# Mutating an antibody Fv against a GST N-terminal domain

The target is a GST N-terminal domain-containing protein from the Parcubacteria group.

Target sequence: MDYKLILYVKTDCPYCEKVRARAGELNITLEERNIAQMEYLDELMERGGKRQVPFLLDEERGVSMYESDDIIQYLEGRTSK

Starting Fv, numbered sequentially along each chain: VH: EVQLQQSGAELVRAGSSVKMSCKASGYTFTYSFMNWVKQRPGQGLEWIGYISLDSGSTKYNEKFKGKTTLTVDKSSSTAYMQLRSLTSEDSAVYFCARGIKGSRPSSLGYWGQGTTLTVSS VL: DISMTQGTSSLSARLGDRVTISCRASQDIVRLFNWYQQKPDGTVSLLIYYASKLHSGVPSRFSGSGSGTDYSLTISTLEQEDIATYFCQQAFDLPLTFGGGTKLEIK

Structure prediction before any mutation:
Amino acid sequence: MDYKLILYVKTDCPYCEKVRARAGELNITLEERNIAQMEYLDELMERGGKRQVPFLLDEERGVSMYESDDIIQYLEGRTSK
Amino acid sequence: EVQLQQSGAELVRAGSSVKMSCKASGYTFTYSFMNWVKQRPGQGLEWIGYISLDSGSTKYNEKFKGKTTLTVDKSSSTAYMQLRSLTSEDSAVYFCARGIKGSRPSSLGYWGQGTTLTVSS
Amino acid sequence: DISMTQGTSSLSARLGDRVTISCRASQDIVRLFNWYQQKPDGTVSLLIYYASKLHSGVPSRFSGSGSGTDYSLTISTLEQEDIATYFCQQAFDLPLTFGGGTKLEIK
């Protein structure tokens, strides 16, 4: 697996937990970046434009998105052939 | 506001190479991709590839692999596309385009004006 | 590669008409789907992203819908400035691919 899926998160984030749980069910590995670290908050603001989590980045495909339901739909789409 | 300014029209001989530019202004270009799109006269749009403006990493449509080289100069906020071994089939308008910020970087919200390439025999 | 099929290459309508342009993907693209407008002078602009979201500055007479493989663009009340070619595009997988375009003319 040559690409990584990055999920920007924060501590105590129910919508982030929803995404994490679904990714686990799909056997998808997410690299989590907690925006409590200023570097990751800066990245989120540059890439997404809003201080809002969860935010998914698939850099290999040039895809990024807010909203946990949209993120889950995307992850499910990646696991179908 | 994001603006993409492309270099001027080119008239070149078959067999040569050409390098065209796309200068970005009006925003920070980090964590973004510059896409390139080909349009032959009276025809549709073909995605050539993109380059990460941050890392310089590229992805090419297989159809254009070997024909094209994408590069970026971060200090001048300029992306470049080189086409080699030109034939008449390379005669087209070439656009650079960037994704919208936020949810969909492959939704091409900002387009350059296009560079017309004419390849003569 | 995911192919995008616009069933109509040319469409004529009157000012004030409701116009719908269709596009079909060769597989489910999970609404990672965009519409573009190319004016006669060659200018290309994004109209709709994620199947139904209007890009900034796009008039509200434009709307998008669809899911799975089938998508559409609707212009609720056709205006003179809407003379253009409309392209669909999938953003689900590489290579990014476009439909063949639908040229809209006003009669």

All structures and binding effects described here are inferred by computation, and none is a measurement.

## Heavy-chain Pro105→Ala

Heavy-chain Pro105, in CDR-H3, rests against the target's Gly62, Val63 and Ser64. Is the Pro105→Ala mutant predicted to bind worse than the starting design? No, better, and it becomes the current lead.

Ala105 forms a backbone hydrogen bond with target Gly62, and heavy-chain Arg104 trades its bond to target Ser64 for a salt bridge with Glu59. Removing proline's rigid ring probably lets the loop settle more comfortably along this strand.

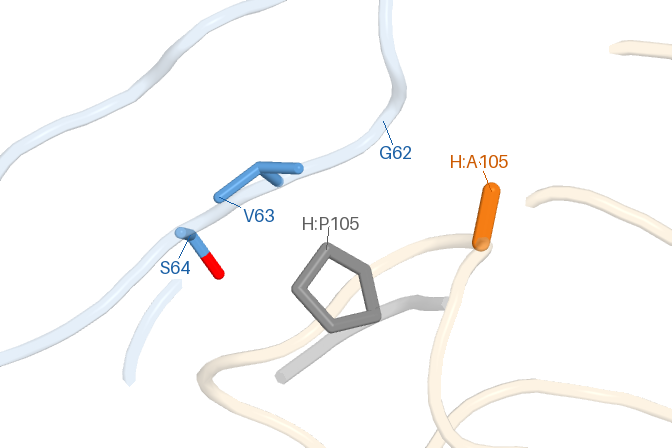
Heavy-chain Pro105→Ala, with the old side chain in gray, the new one in orange and target Gly62, Val63 and Ser64 in blue. Dashes in these pictures mark polar contacts in a single prediction; the discussion ignores those that don't recur across predictions.

## Heavy-chain Tyr27→Phe

Heavy-chain Tyr27, in CDR-H1, has no steady contact with the target. If you don't mind the question, does Tyr27→Phe reduce the predicted hold? No, the hold is about the same, and the current lead stays.

Phe27 also stays clear of the target, so the missing hydroxyl probably has little to do there.

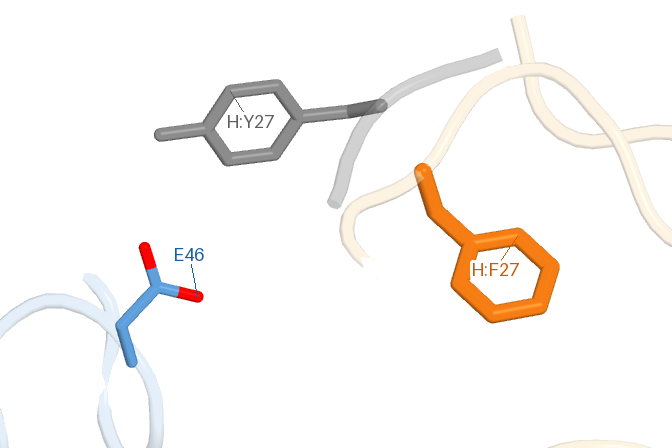
Heavy-chain Tyr27→Phe, shown with target Glu46.

## Light-chain Phe92→Glu

Light-chain Phe92, in CDR-L3, lies against the target's helical Tyr74, Gly77 and Arg78, and its backbone hydrogen-bonds to Arg78. Would Phe92→Glu tighten or loosen the modelled grip? Loosen it greatly, so the mutation is dropped.

The mutant cannot be placed on the target with confidence. A carboxylate might seem a natural partner for arginine, but it probably cannot replace a broad, nonpolar ring.

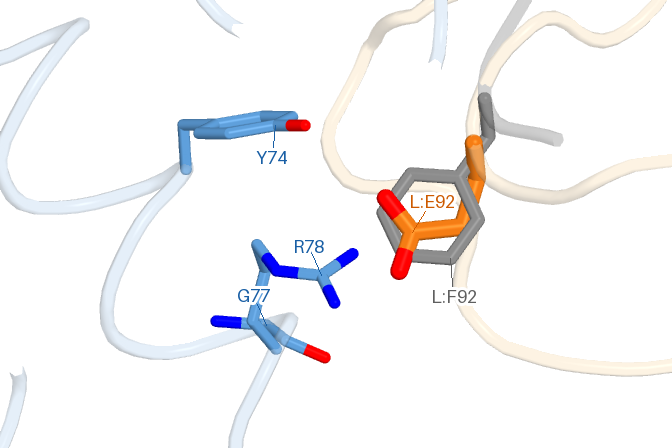
Light-chain Phe92→Glu, shown with target Tyr74, Gly77 and Arg78.

## Light-chain Leu32→Tyr

Light-chain Leu32, in CDR-L1, nestles against the target's Val63, Met65 and Tyr74. Does Leu32→Tyr reduce predicted affinity? Yes, it seems to fall sharply, and leucine is kept.

No reliable binding arrangement emerges. Tyrosine may be too long and rigid for this hydrophobic patch between strand and helix.

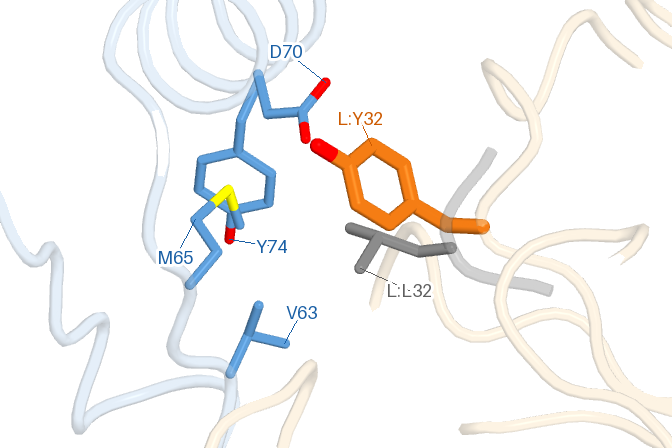
Light-chain Leu32→Tyr, shown with target Val63, Met65, Asp70 and Tyr74.

## Heavy-chain Ala105→Leu

Heavy-chain Ala105 pairs its backbone with that of target Gly62. Is the Ala105→Leu mutant predicted to be a stronger binder? No, it does about as well, so alanine stays.

Leu105 leans on Gly62 but loses the hydrogen bond. This suggests that being free of proline matters more than that particular bond or the size of the side chain.

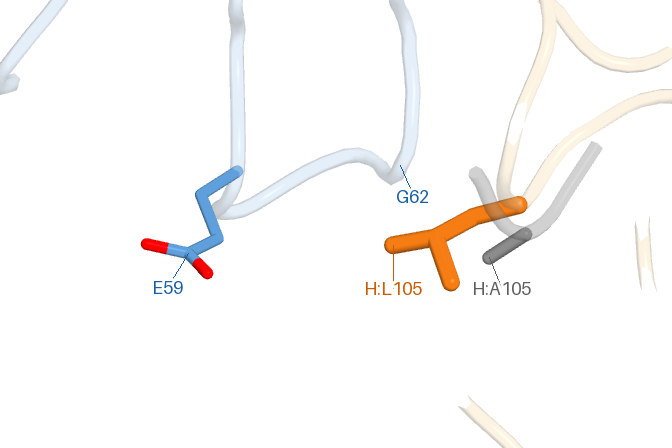
Heavy-chain Ala105→Leu, shown with target Glu59 and Gly62.

## Heavy-chain Arg104→Ala

Heavy-chain Arg104, in CDR-H3, touches target Leu57, forms a salt bridge with Glu59 and sits near the like-charged Arg47. Is the Arg104→Ala mutant expected to bind worse? No, better, and it is now the current lead.

Ala104 makes a backbone hydrogen bond with target Ser64, while heavy-chain Lys101 gains a salt bridge with target Glu46. A small side chain probably lets the loop lie close to the strand, and removing the repulsion from Arg47 may help too.

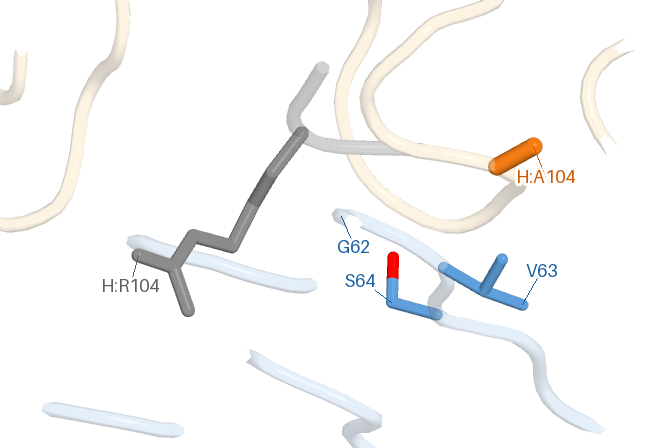
Heavy-chain Arg104→Ala, with the old binder laid onto the new pose beside target Gly62, Val63 and Ser64.

## Heavy-chain Lys101→Ser

Heavy-chain Lys101, in CDR-H3, stretches over the target's Glu46, Arg47 and Gly48 at the end of a helix, making a salt bridge and a hydrogen bond with Glu46. May I ask whether Lys101→Ser reduces the computed hold? Yes, the hold is greatly reduced, so lysine remains.

Ser101 manages only a hydrogen bond to the backbone of target Gly48, and heavy-chain Gly102 loses its backbone bond with target Arg47. Serine is probably too short to cover the helix end and steady the loop.

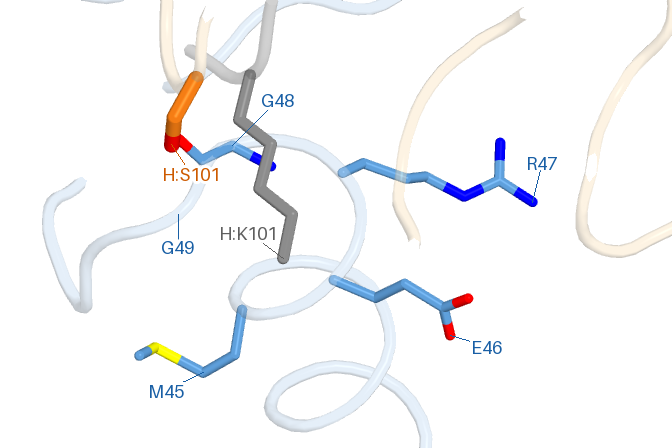
Heavy-chain Lys101→Ser, shown with target Met45 through Gly49.

## Light-chain Val30→Met

Light-chain Val30, in CDR-L1, touches target Gln73. Would Val30→Met tighten or loosen the predicted grip? Loosen it, and the current lead is unchanged.

Met30 also reaches target Gly77, while light-chain Arg31 loses its links to target Asp70 and Gln73. The longer, more flexible side chain may fit this helix less neatly, though the cause is uncertain.

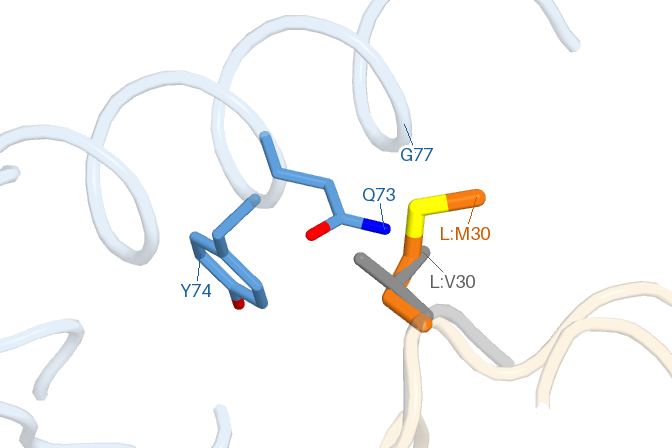
Light-chain Val30→Met, shown with target Gln73, Tyr74 and Gly77.

## Heavy-chain Tyr31→Arg

Heavy-chain Tyr31, in CDR-H1, lies along the target's Glu43, Glu46 and Arg47. Does Tyr31→Arg reduce computed affinity? No, it seems steady, and the mutation is not carried forward.

Heavy-chain Arg31 takes over the salt bridge to target Glu46 from heavy-chain Lys101, but approaches the positive Arg47, so gains and costs may cancel. Light-chain Arg31 again loses its links to target Asp70 and Gln73, which suggests they are not decisive.

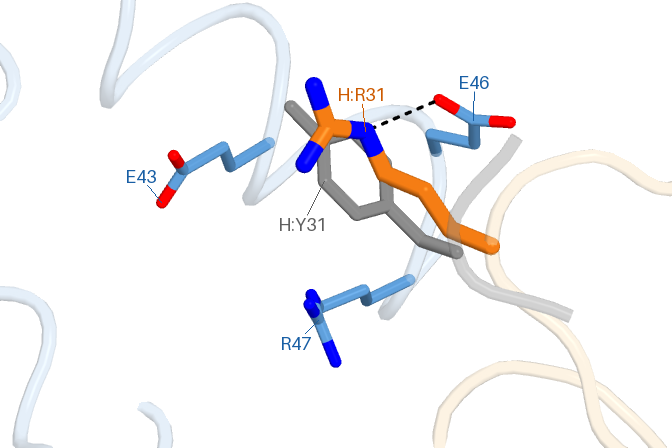
Heavy-chain Tyr31→Arg, shown with target Glu43, Glu46 and Arg47.

## Light-chain Leu32→Gly

Light-chain Leu32 still covers the target's Val63, Met65 and Tyr74. Is the Leu32→Gly mutant a stronger binder in the prediction? No, it is far weaker and is set aside.

Gly32 makes no lasting contact with the target. Taken with the tyrosine result, this suggests that the patch needs filling by a nonpolar side chain of moderate size.

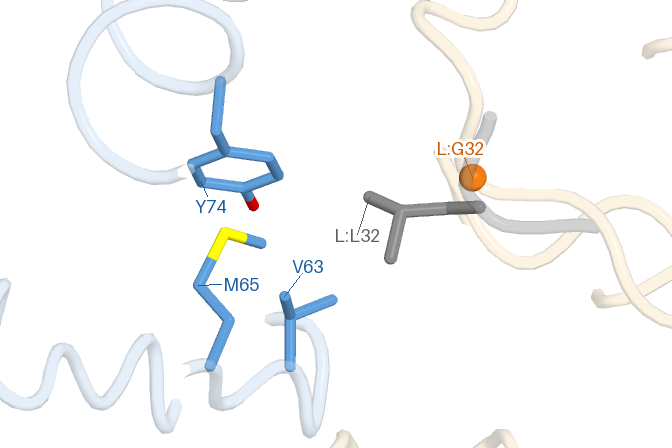
Light-chain Leu32→Gly, shown with target Val63, Met65 and Tyr74.

## Light-chain Ala91→Gly

Light-chain Ala91, in CDR-L3, only grazes target Val63. Is the Ala91→Gly mutant predicted to bind worse? No, better, and it takes over as the current lead.

Gly91 is just as marginal a contact, but CDR-H3 shifts. Heavy-chain Ala104 now rests on target Gly62 and Val63, and heavy-chain Gly102 bonds to target Ser64 while releasing Gly48. Removing the methyl group may give that loop room to settle. Heavy-chain Lys101 loses its salt bridge to target Glu46, so that pairing appears dispensable.

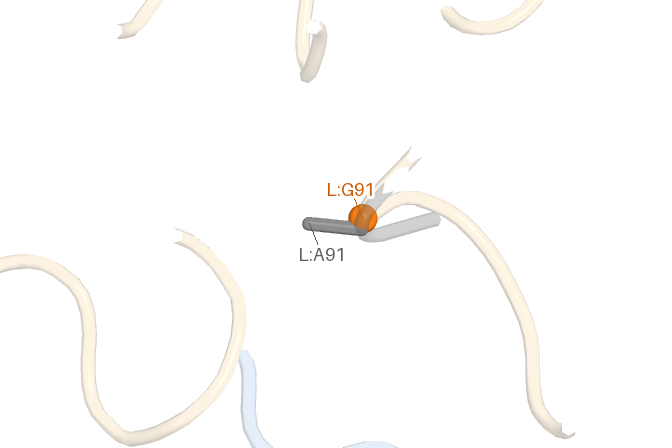
Light-chain Ala91→Gly, with no target residue close enough to be drawn.

## Heavy-chain Gly102→Arg

Heavy-chain Gly102, in CDR-H3, uses its backbone to hydrogen-bond with the target's Arg47 and Ser64. If I may ask, does Gly102→Arg reduce the modelled hold? Yes, by a wide margin, so glycine stays.

Arg102 keeps those bonds, adds a backbone bond to target Met65 and touches Gly48 and Tyr66. The contacts do not explain the drop, though the loop may need a shape that glycine adopts most easily.

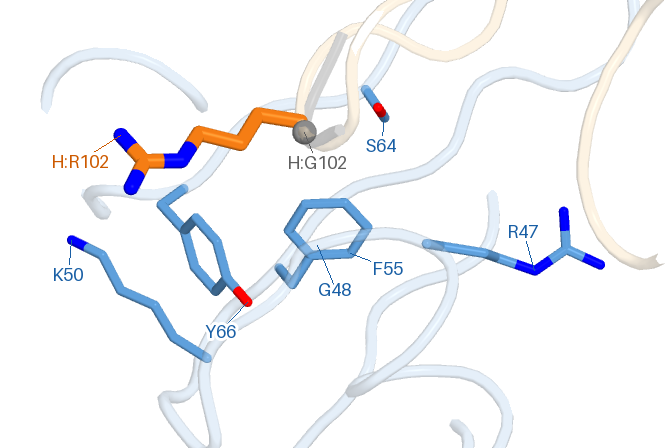
Heavy-chain Gly102→Arg, shown with target Arg47, Gly48, Lys50, Phe55, Ser64 and Tyr66.

## Heavy-chain Ser106→Gln

Heavy-chain Ser106, in CDR-H3, shares a backbone hydrogen bond with target Gly62. Would Ser106→Gln tighten or loosen the predicted grip? Likely neither, and the current lead stands.

Gln106 preserves the bond. A contact made through the backbone probably leaves some freedom in the side chain.

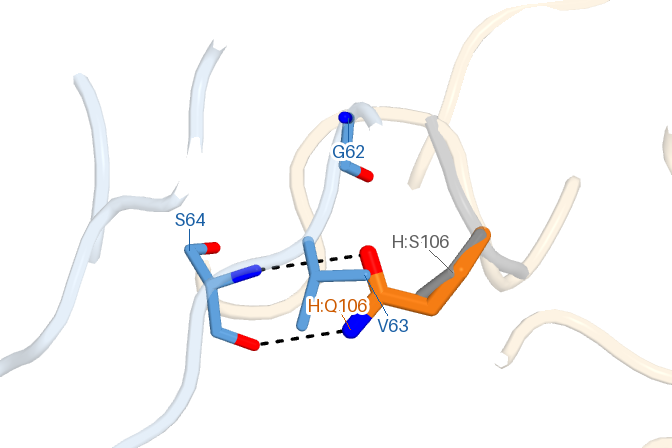
Heavy-chain Ser106→Gln, shown with target Gly62, Val63 and Ser64.

## Heavy-chain Ala104→Thr

Heavy-chain Ala104 sits against the target's Gly62 and Val63, with its backbone bonded to Ser64. Does Ala104→Thr reduce predicted affinity? Yes, it seems to decrease, and alanine is retained.

Thr104 still bonds to Ser64 but no longer rests on Gly62 and Val63. Its branched side chain may hinder a close approach.

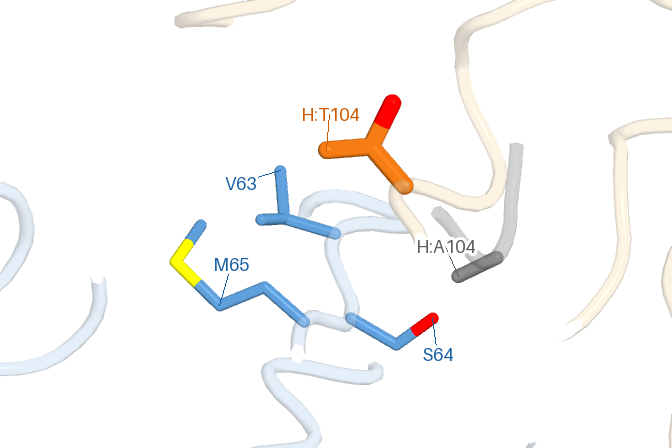
Heavy-chain Ala104→Thr, with the old binder laid onto the new pose beside target Val63, Ser64 and Met65.

## Heavy-chain Ala104→Tyr

Here an aromatic ring replaces heavy-chain Ala104, which lies along target Gly62 to Ser64. Is the Ala104→Tyr mutant expected to be a stronger binder? No, it is weaker and is discarded.

Tyr104 merely brushes target Ser64, and heavy-chain Tyr50 loses contact with target Gly62. The ring's bulk probably disturbs how the heavy chain sits on the strand.

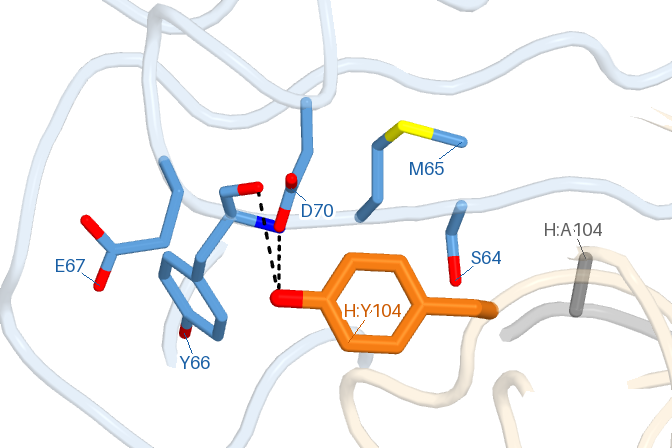
Heavy-chain Ala104→Tyr, with the old binder laid onto the new pose beside target Ser64, Met65, Tyr66, Glu67 and Asp70.

## Heavy-chain Ala104→Asn

This mutation puts a polar amide where heavy-chain Ala104 meets the target's Gly62, Val63 and Ser64. Is the Ala104→Asn mutant going to bind worse in the prediction? Yes, worse, so the current lead keeps alanine.

Asn104 only skims those residues, and heavy-chain Tyr50 loses its hydrogen bond to target Gly62. Alanine outperforms every larger residue tried here, which points to size as the likely constraint.

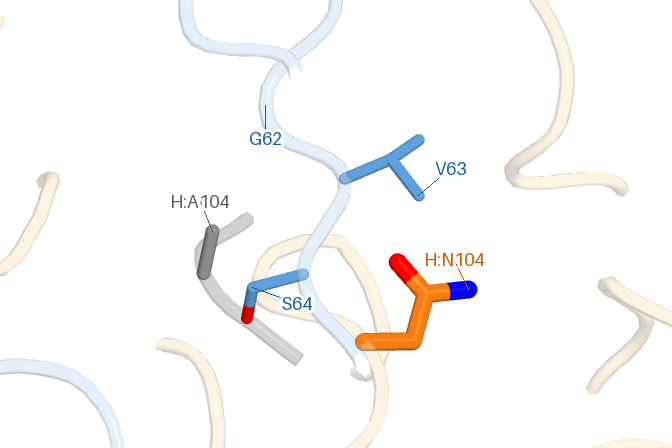
Heavy-chain Ala104→Asn, with the old binder laid onto the new pose beside target Gly62, Val63 and Ser64.

## Light-chain Phe92→Arg

Light-chain Phe92 still spans the target's Tyr74, Gly77 and Arg78. Forgive my asking, but does Phe92→Arg reduce the predicted hold? Yes, severely, and phenylalanine stays.

Arg92 makes only a hydrogen bond to the backbone of target Gly77. Since both charges fare badly, losing the ring's nonpolar surface is the likely shared cause.

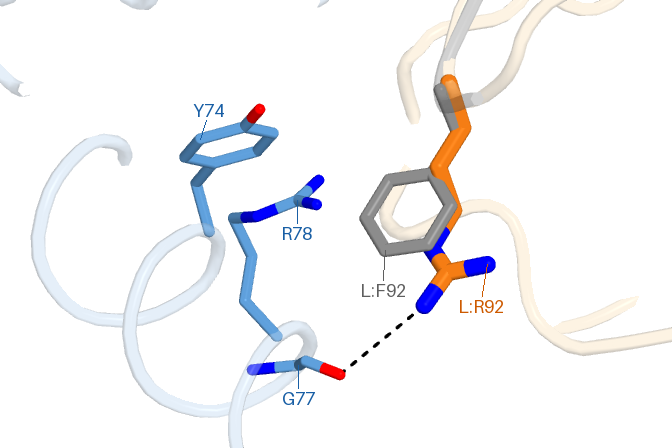
Light-chain Phe92→Arg, shown with target Tyr74, Gly77 and Arg78.

## What this target wants from a binder

The best design combines heavy-chain Arg104→Ala/Pro105→Ala with light-chain Ala91→Gly. It is predicted to bind far better than the starting design, with a confidently modelled interface.

Final sequence: VH: EVQLQQSGAELVRAGSSVKMSCKASGYTFTYSFMNWVKQRPGQGLEWIGYISLDSGSTKYNEKFKGKTTLTVDKSSSTAYMQLRSLTSEDSAVYFCARGIKGSAASSLGYWGQGTTLTVSS VL: DISMTQGTSSLSARLGDRVTISCRASQDIVRLFNWYQQKPDGTVSLLIYYASKLHSGVPSRFSGSGSGTDYSLTISTLEQEDIATYFCQQGFDLPLTFGGGTKLEIK

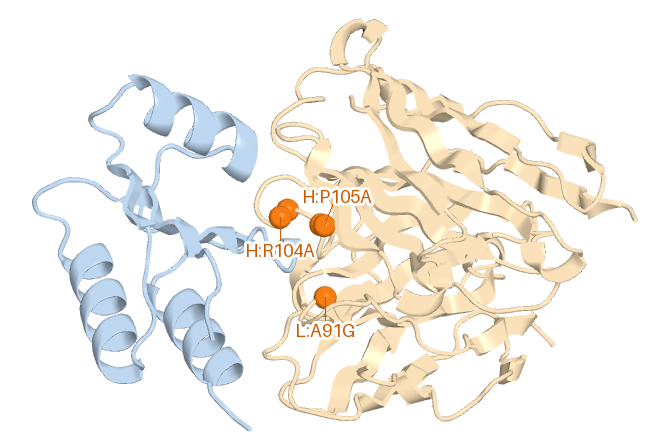
The whole final complex, with the target in pale blue, the binder in pale orange and the side chains that differ from the start as orange spheres.

The predictions favor a CDR-H3 that lies close to the target's Gly62–Ser64 strand and bonds to it through its backbone. That means heavy-chain Gly102 and Ala104, with light-chain Gly91 apparently making room. Heavy-chain position 105 accepts alanine or leucine, and 106 serine or glutamine. Heavy-chain 101 prefers the long lysine to serine.

On the light chain, the predictions favor nonpolar side chains that fit: Leu32 on the target's Val63, Met65 and Tyr74, aromatic Phe92 on Tyr74, Gly77 and Arg78, and compact Val30 by Gln73.

Salt bridges join heavy-chain Asp54 to target Arg47, heavy-chain Lys59 to target Glu60, and light-chain Asp93 to target Arg61 and Arg78, while heavy-chain Tyr50 bonds to the target backbone at Glu59 and Gly62. These binder positions are never varied, so their importance is untested.

In the heavy chain, the predictions argue against arginine at 102, extra bulk at 104 and proline at 105. In the light chain, they argue against a charge at 92, a much larger or smaller residue at 32, and methionine at 30. Throughout, they favor a close fit over simply adding contacts.